The target is the putative toxin-antitoxin system antitoxin component (TIGR02293 family).

Target sequence: MSMATIARKTVAQFVPSSSIAKAARIQPGRSLGLKRMELPTLLKVITSGLRWSAVESFLQESGFTQLQLAQYLGIPVRTLARRKEAGGLDENESERLLRLSEIYDAALDLFAGDKADAREWLLSPVRGLNNSRPIDYARTDYGAREVRNLIGRLEHGVFS

Starting minibinder: MKVIFKEIKVYRKGEGSYLAILKEYEDGKEYISAVGFNPGVDLDDVLEALGVPEEFYEILKEIIEELIKALQ

The two are predicted to dock like this:
């Protein structure tokens, strides 16, 4: 039995994706609340560890819970709570959060800015990923690349 | 256990393409199917990529056509 519940959207605005990087400035995942910066600066930020304010920005922007983030980072939620008191994440956790934020940004763009739909897609088994959740794929560089490839195919329409 | 289609959405993307999202329920779990497509494509191909059984093609094509009209 098919029950089609229609969620109509206003015309989705085309989101320009081109990055003009002649000055080597990069926008870290927008949900982190960080400004555009040069690559060497971004590497120093990651090596030093993302500050807790970036974590708070991500949680607020994405709507992920602390439990969901801790599961993605591969740490107990209690450990994530200690990172708040310490002022930020370690390098490995920061690199993982940066990766997730970039995938969230791509998913948000895919869903025309609908935060709830982007989050739900990332947290749901997706047929195009062998019934796996995109957030689980994104735990590794290889899996994250597969999620980005899928988003790219969906963005540009695979049928012509 | 049967697959139950709970929700279908269509988004208009840049460059004029569309994204169709189908939420379905199978064996106690919700799954999302998604397909991107260009204007003028045969919607049967879209529904096939979404995994829709052919018995539902007529009704879901009408719904998708209505959603596309609402996006224009």
């Amino acid at each position: 039995m098919s029950m089609a519940t229609i969620a109509r959207k206003t015309v989705a605005q085309f989101v320009p994706s081109s990055s003009i990087a002649k000055a080597a400035r990069i926008q870290p995942g927008r949900s982190l609340g960080l400004k555009r910066m040069e690559l060497p600066t971004l590497l120093k930020v990651i090596t030093s560890g993302l500050r807790w304010s970036a974590v708070e920005s991500f949680l607020q922007e994405s709507g992920f819970t602390q439990l969901q983030l801790a599961q993605y980072l591969g740490i107990p939620v209690r450990t994530l709570a200690r990172r708040k008191e310490a002022g930020g994440l370690d390098e490995n956790e920061s690199e993982r959060l940066l990766r997730l934020s970039e995938i969230y940004d791509a998913a948000l763009d895919l869903f025309a800015g609908d935060k709830a739909d982007a989050r739900e897609w990332l947290l749901s088994p997706v047929r195009g990923l062998n019934n796996s959740r995109p957030i689980d794929y994104a735990r590794t560089d290889y899996g994250a690349r597969e999620v980005r490839n899928l988003i790219g195919r969906l963005e540009h329409g695979v049928f012509s | 256990m049967k697959v139950i289609f709970k929700e279908i959405k269509v988004y208009r993307k840049g460059e004029g393409s569309y994204l169709a999202i189908l939420k379905e329920y199978e064996d106690g779990k919700e799954y999302i199917s998604a397909v991107g497509f260009n204007p003028g494509v045969d919607l049967d191909d879209v529904l096939e990529a979404l995994g829709v059984p052919e018995e539902f093609y007529e009704i879901l094509k009408e719904i998708i056509e209505e959603l596309i009209k609402a996006l224009q």

All structures and binding effects here are computed predictions, not measurements.

The first design, with binder mutations G36→Y and N38→S, is expected to bind far more weakly than the starting sequence, which remains the running best. Both original residues lightly touch the target's C-terminal tail, and the variant has no reliable placement. Tyrosine may be too bulky there, though the two effects aren't separated.

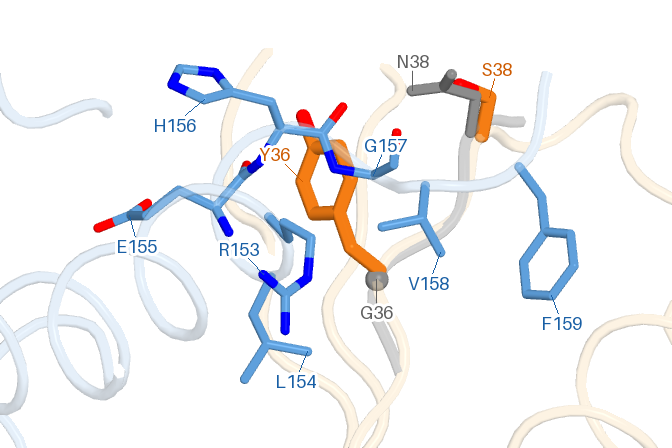
G36→Y and N38→S on the earlier pose near target residues R153 to F159, with old side chains gray, new ones orange and the target blue. The close-ups each come from a single predicted structure, whose polar contacts are dashed; a bond that most other predictions lack is treated as absent in the text.

E15→N is predicted to preserve affinity. This loop position gains a hydrogen bond to the backbone of target E155, but the binder shifts and its K13 loses one to target D109. The changes may cancel, and the mutation isn't kept.

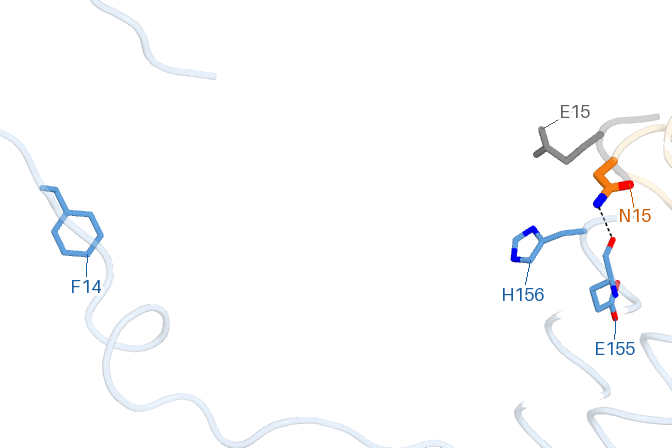
E15→N with target F14, E155 and H156.

With K6→R and F56→M, predicted binding seems weaker than for the running best. The variant cannot be placed with confidence, and since neither original residue steadily touches the target, the contacts don't explain why.

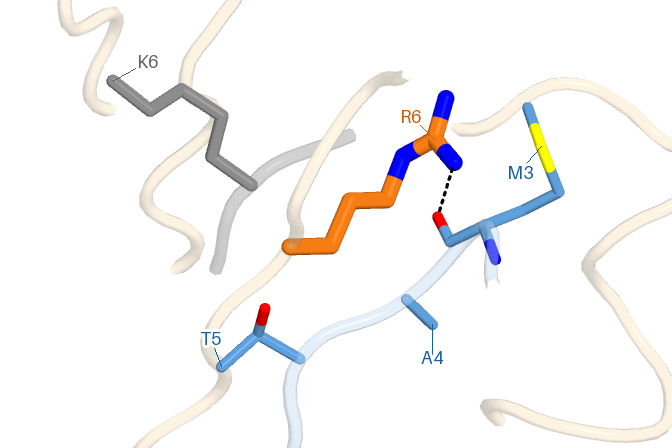
K6→R with target M3, A4 and T5.

The A34→P variant is expected to bind more strongly, and it becomes the running best. Alanine in the binder's third strand rests only against target L154, whereas proline, in a shifted pose, also reaches L110, F111 and W121. Its ring probably fills this hydrophobic patch better than a methyl group does.

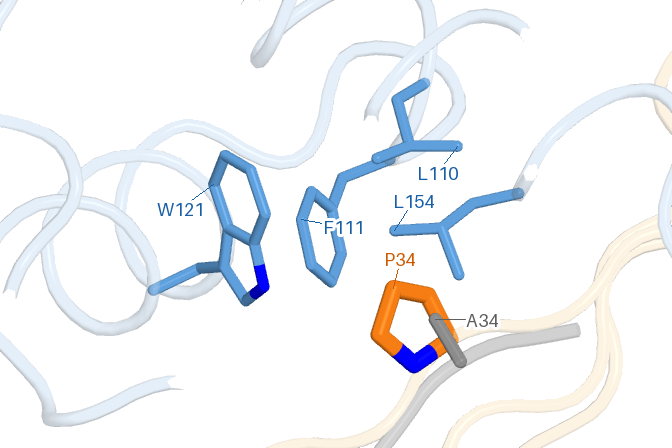
A34→P with target L110, F111, W121 and L154, the old binder overlaid on the new pose.

I32→Y with G40→Q is predicted to reduce affinity. Tyrosine keeps isoleucine's contacts with target F111, E120 and W121 and adds D117, but binder K23 loses its salt bridge to that aspartate. The larger ring may crowd the site. Glutamine gives up glycine's faint contact with target S160.

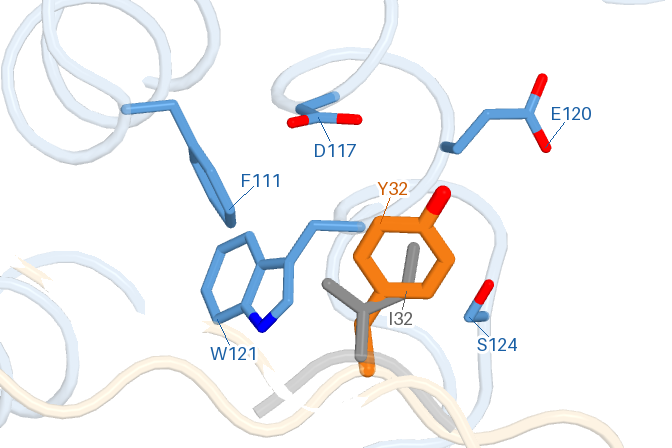
I32→Y with target F111, D117, E120 and W121.

For S17→V, I21→V and G36→N together, computed binding seems far weaker, and no convincing pose emerges. In the running best, binder S17 has no steady partner, I21 leans on target F111, and G36 makes backbone hydrogen bonds with target L154 and V158. Disturbing either of the last two could be responsible.

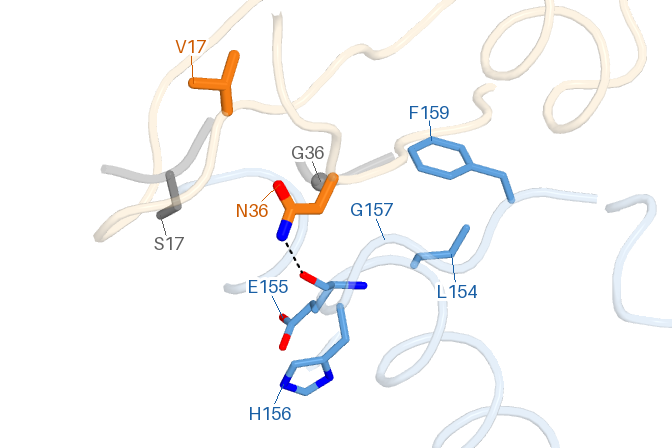
G36→N and S17→V with target L154, E155, H156, G157 and F159.

The P34→V and D45→V variant is expected to bind far more weakly than the running best, and its placement is uncertain. Binder D45 only grazes target V158, so losing proline's fit in the hydrophobic patch is the likelier cause, though it isn't isolated.

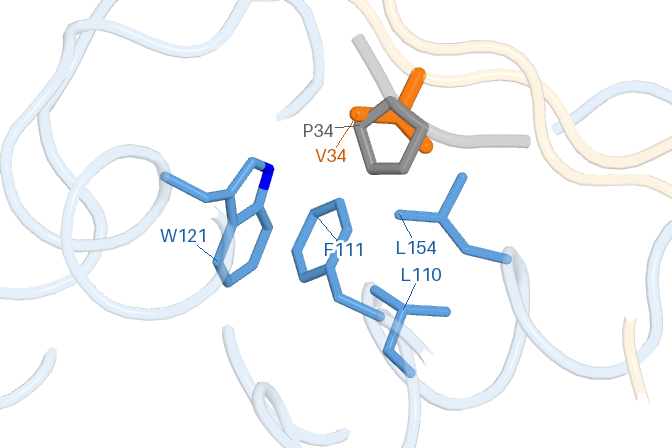
P34→V with target L110, F111, W121 and L154.

E24→H with N38→S is predicted to enhance affinity, and both carry forward. Serine keeps the backbone hydrogen bond to target V158 and the contact with F159, while adding hydrogen bonds to S160. Histidine gives up a salt bridge to target R127, and the pose shifts. A better hold on the tail may outweigh that loss.

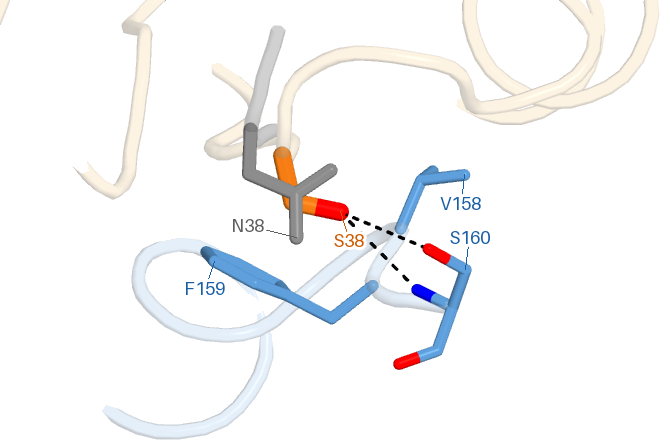
N38→S with target V158, F159 and S160.

Modelled binding for G14→L, D45→V and G51→D seems weaker than for the running best. Previously these positions hardly meet the target; now leucine brushes its F14 and V15, valine meets F159, and aspartate pairs with R127. However, binder V35, S38 and V46 each lose a contact with the tail, which may matter more.

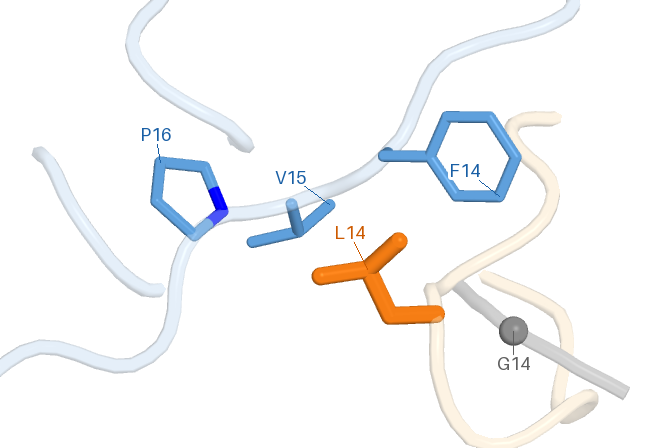
G14→L with target F14, V15 and P16, the old binder overlaid on the new pose.

The K13→R and E30→R variant is expected to bind far more strongly, and it becomes the running best. Binder R13 hydrogen-bonds to the backbone of target E155, whereas lysine only skimmed target D109 and L110. Binder R30 forms a salt bridge with target E120, where glutamate had no steady contact. Reversing the charge beside an acidic residue plausibly helps, but the credit belongs to the pair.

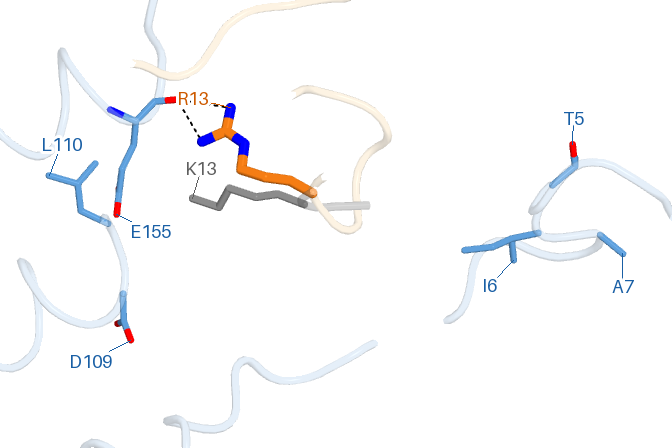
K13→R with target D109, L110 and E155.

V35→L with V41→A is predicted to leave affinity about level, so neither is kept. Leucine sits more firmly on target G157, while alanine retains target V158 but lets go of F159 and S160. Binder S38 regains a hydrogen bond to the backbone of target S160, so gains and losses may balance.

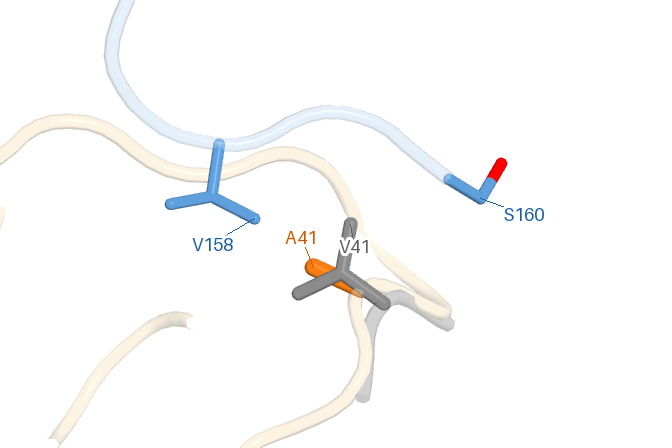
V41→A with target V158 and S160, the old binder overlaid on the new pose.

With I8→L and G36→N, predicted binding seems weaker. Leucine picks up only a glancing contact with target T10. Asparagine hydrogen-bonds to the backbone of target L154 and E155, but glycine's backbone-to-backbone bond with L154 disappears, as does binder P34's contact with that leucine.

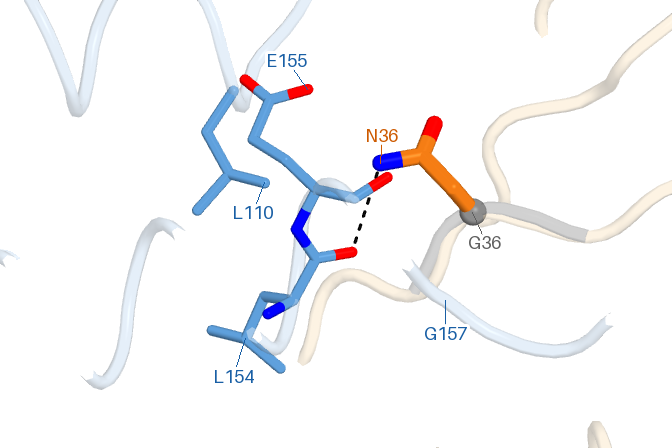
G36→N with target L110, L154, E155 and G157, the old binder overlaid on the new pose.

The variant with G36→N alone is expected to bind more weakly than the running best. Again, new hydrogen bonds replace the backbone pairing with target L154, and binder R13 loses its bond to the backbone of target E155. This isolates the mutation and suggests that having no side chain lets the two backbones approach closely.

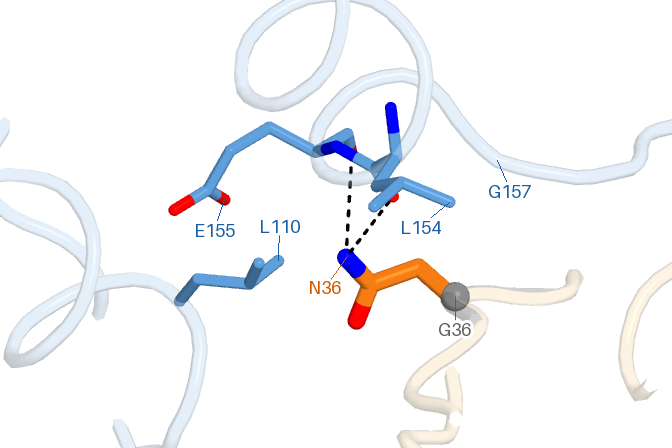
G36→N with target L110, L154, E155 and G157, the old binder overlaid on the new pose.

V35→L with G36→N is predicted to reduce affinity sharply. Leucine settles against target V158, but the backbone pairing with target L154 is again missing, and binder V41 and V46 lose tail contacts. The drop exceeds that for asparagine alone, so leucine appears costly in this setting.

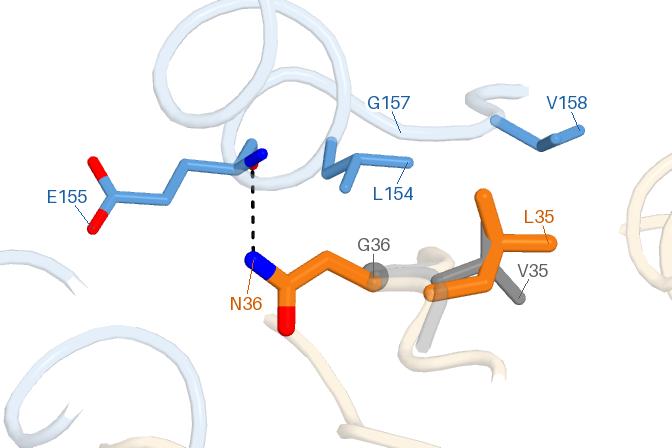
G36→N and V35→L with target L154, E155, G157 and V158, the old binder overlaid on the new pose.

Computed binding for A20→V, E26→D and G36→N seems weaker than for the running best. Binder position 20 still has no steady contact, and the shorter acid at 26 keeps the salt bridge to target R127. The pose shifts and the backbone pairing with target L154 goes, consistent with asparagine's effect alone.

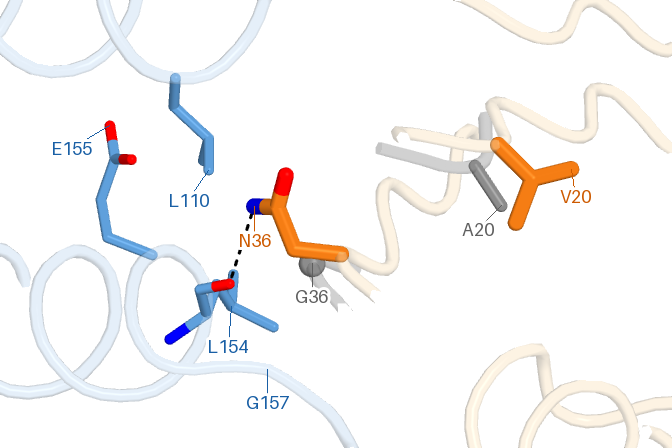
G36→N and A20→V with target L110, L154, E155 and G157.

The R30→K, Y31→W and G36→F variant is expected to bind far more weakly. Lysine retains the salt bridge to target E120, and tryptophan lies more fully along target P125 to R127. Phenylalanine contacts target L110, L154 and E155 but forfeits glycine's backbone bonds, while binder S38 loses its own to target V158. The ring probably wedges the chains apart.

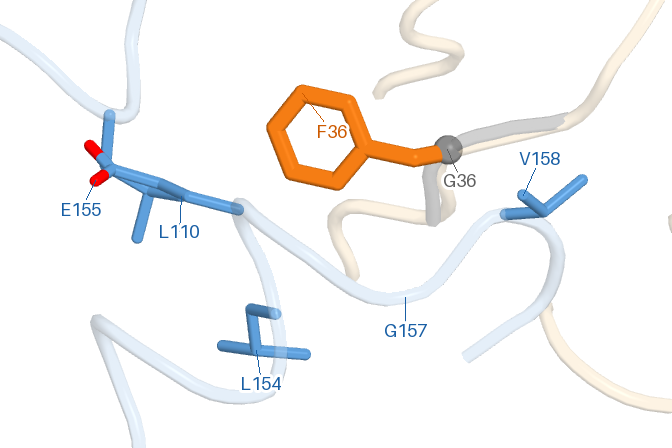
G36→F with target L110, L154, E155 and V158, the old binder overlaid on the new pose.

K2→N, K29→I and V41→A together are predicted to enhance affinity, giving a new running best. Neither lysine had a steady contact; asparagine has none either, and isoleucine just grazes target P125. Alanine again keeps only target V158, as binder S38 regains its bond to the backbone of target S160. Those same changes accompanied a level result earlier, so the contacts don't clearly explain this gain.

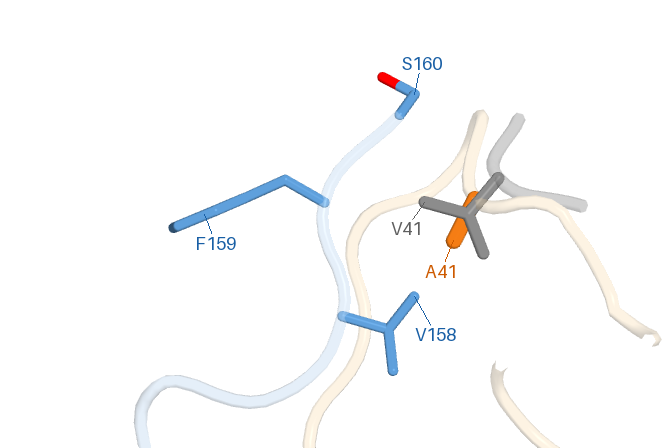
V41→A with target V158, F159 and S160, the old binder overlaid on the new pose.

With I21→E, Y31→R and L71→F, predicted binding seems far weaker. Glutamate replaces a hydrophobic contact on target F111 with a negative charge near target D117. Arginine adds hydrogen bonds to target P125 and N131, but puts a positive charge beside R127, tyrosine's former partner. Repulsion at either site could be to blame, while binder position 71 stays out of contact.

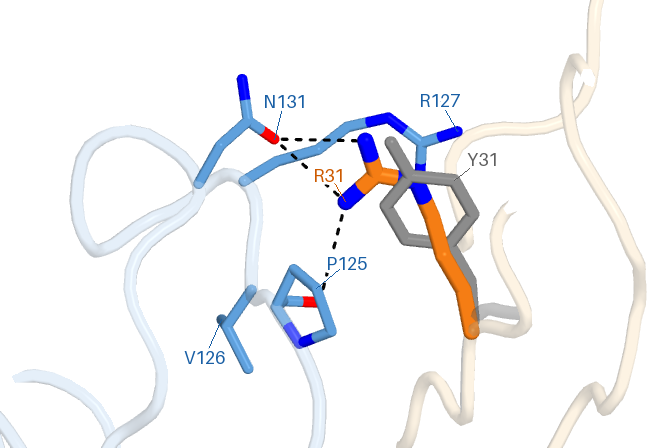
Y31→R with target P125, V126, R127 and N131.

The I32→M, V35→Y and A70→E variant is expected to bind far more weakly than the running best. Methionine keeps isoleucine's partners, and binder position 70 has none before or after. Tyrosine loses valine's light touch on target G157 and V158, and binder F37 and S38 lose tail contacts, suggesting that bulk at 35 disturbs this stretch.

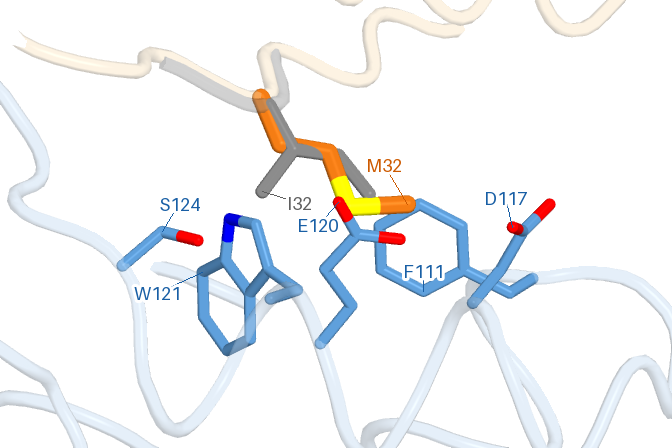
I32→M with target F111, D117, E120 and W121, the old binder overlaid on the new pose.

The best design overall carries K2→N, K13→R, E24→H, K29→I, E30→R, A34→P, N38→S and V41→A. It has a confidently modelled interface and is predicted to bind far more strongly than the start.

Final sequence: MNVIFKEIKVYRRGEGSYLAILKHYEDGIRYISPVGFSPGADLDDVLEALGVPEEFYEILKEIIEELIKALQ

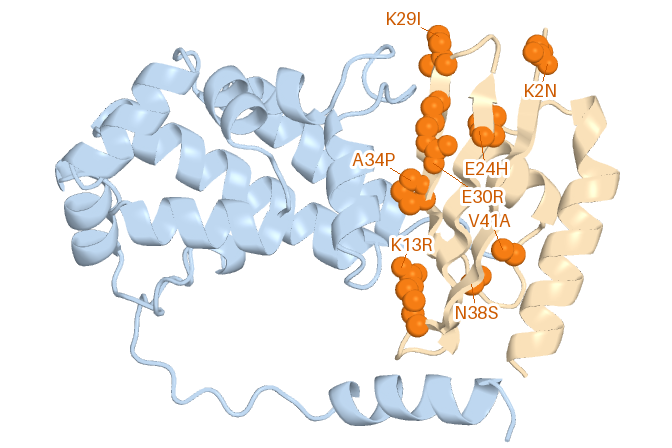
The final complex, with the target pale blue, the binder pale orange and mutated side chains as orange spheres.

The predictions favor a binder that covers the target's L110, F111, W121 and L154 patch with compact hydrophobic side chains: proline at 34, supported by binder L19, I21 and I32. They also favor close backbone pairing near the target's C-terminus, through glycine at 36 and a small polar residue such as serine at 38, with binder F37, A41 and V46 around target V158.

At the edges, the favored design matches charges: binder K9 and K23 with target D117, binder R30 with target E120, and binder E26 with target R127. Arginine at binder position 13 adds a hydrogen bond to the backbone of target E155.

The clearest thing to avoid is replacing binder G36, since every design that does so is predicted to bind more weakly, even when it adds contacts. Combined mutations also argue, less directly, against aromatic bulk at binder positions 32 and 35, an acid at 21 and a positive charge at 31.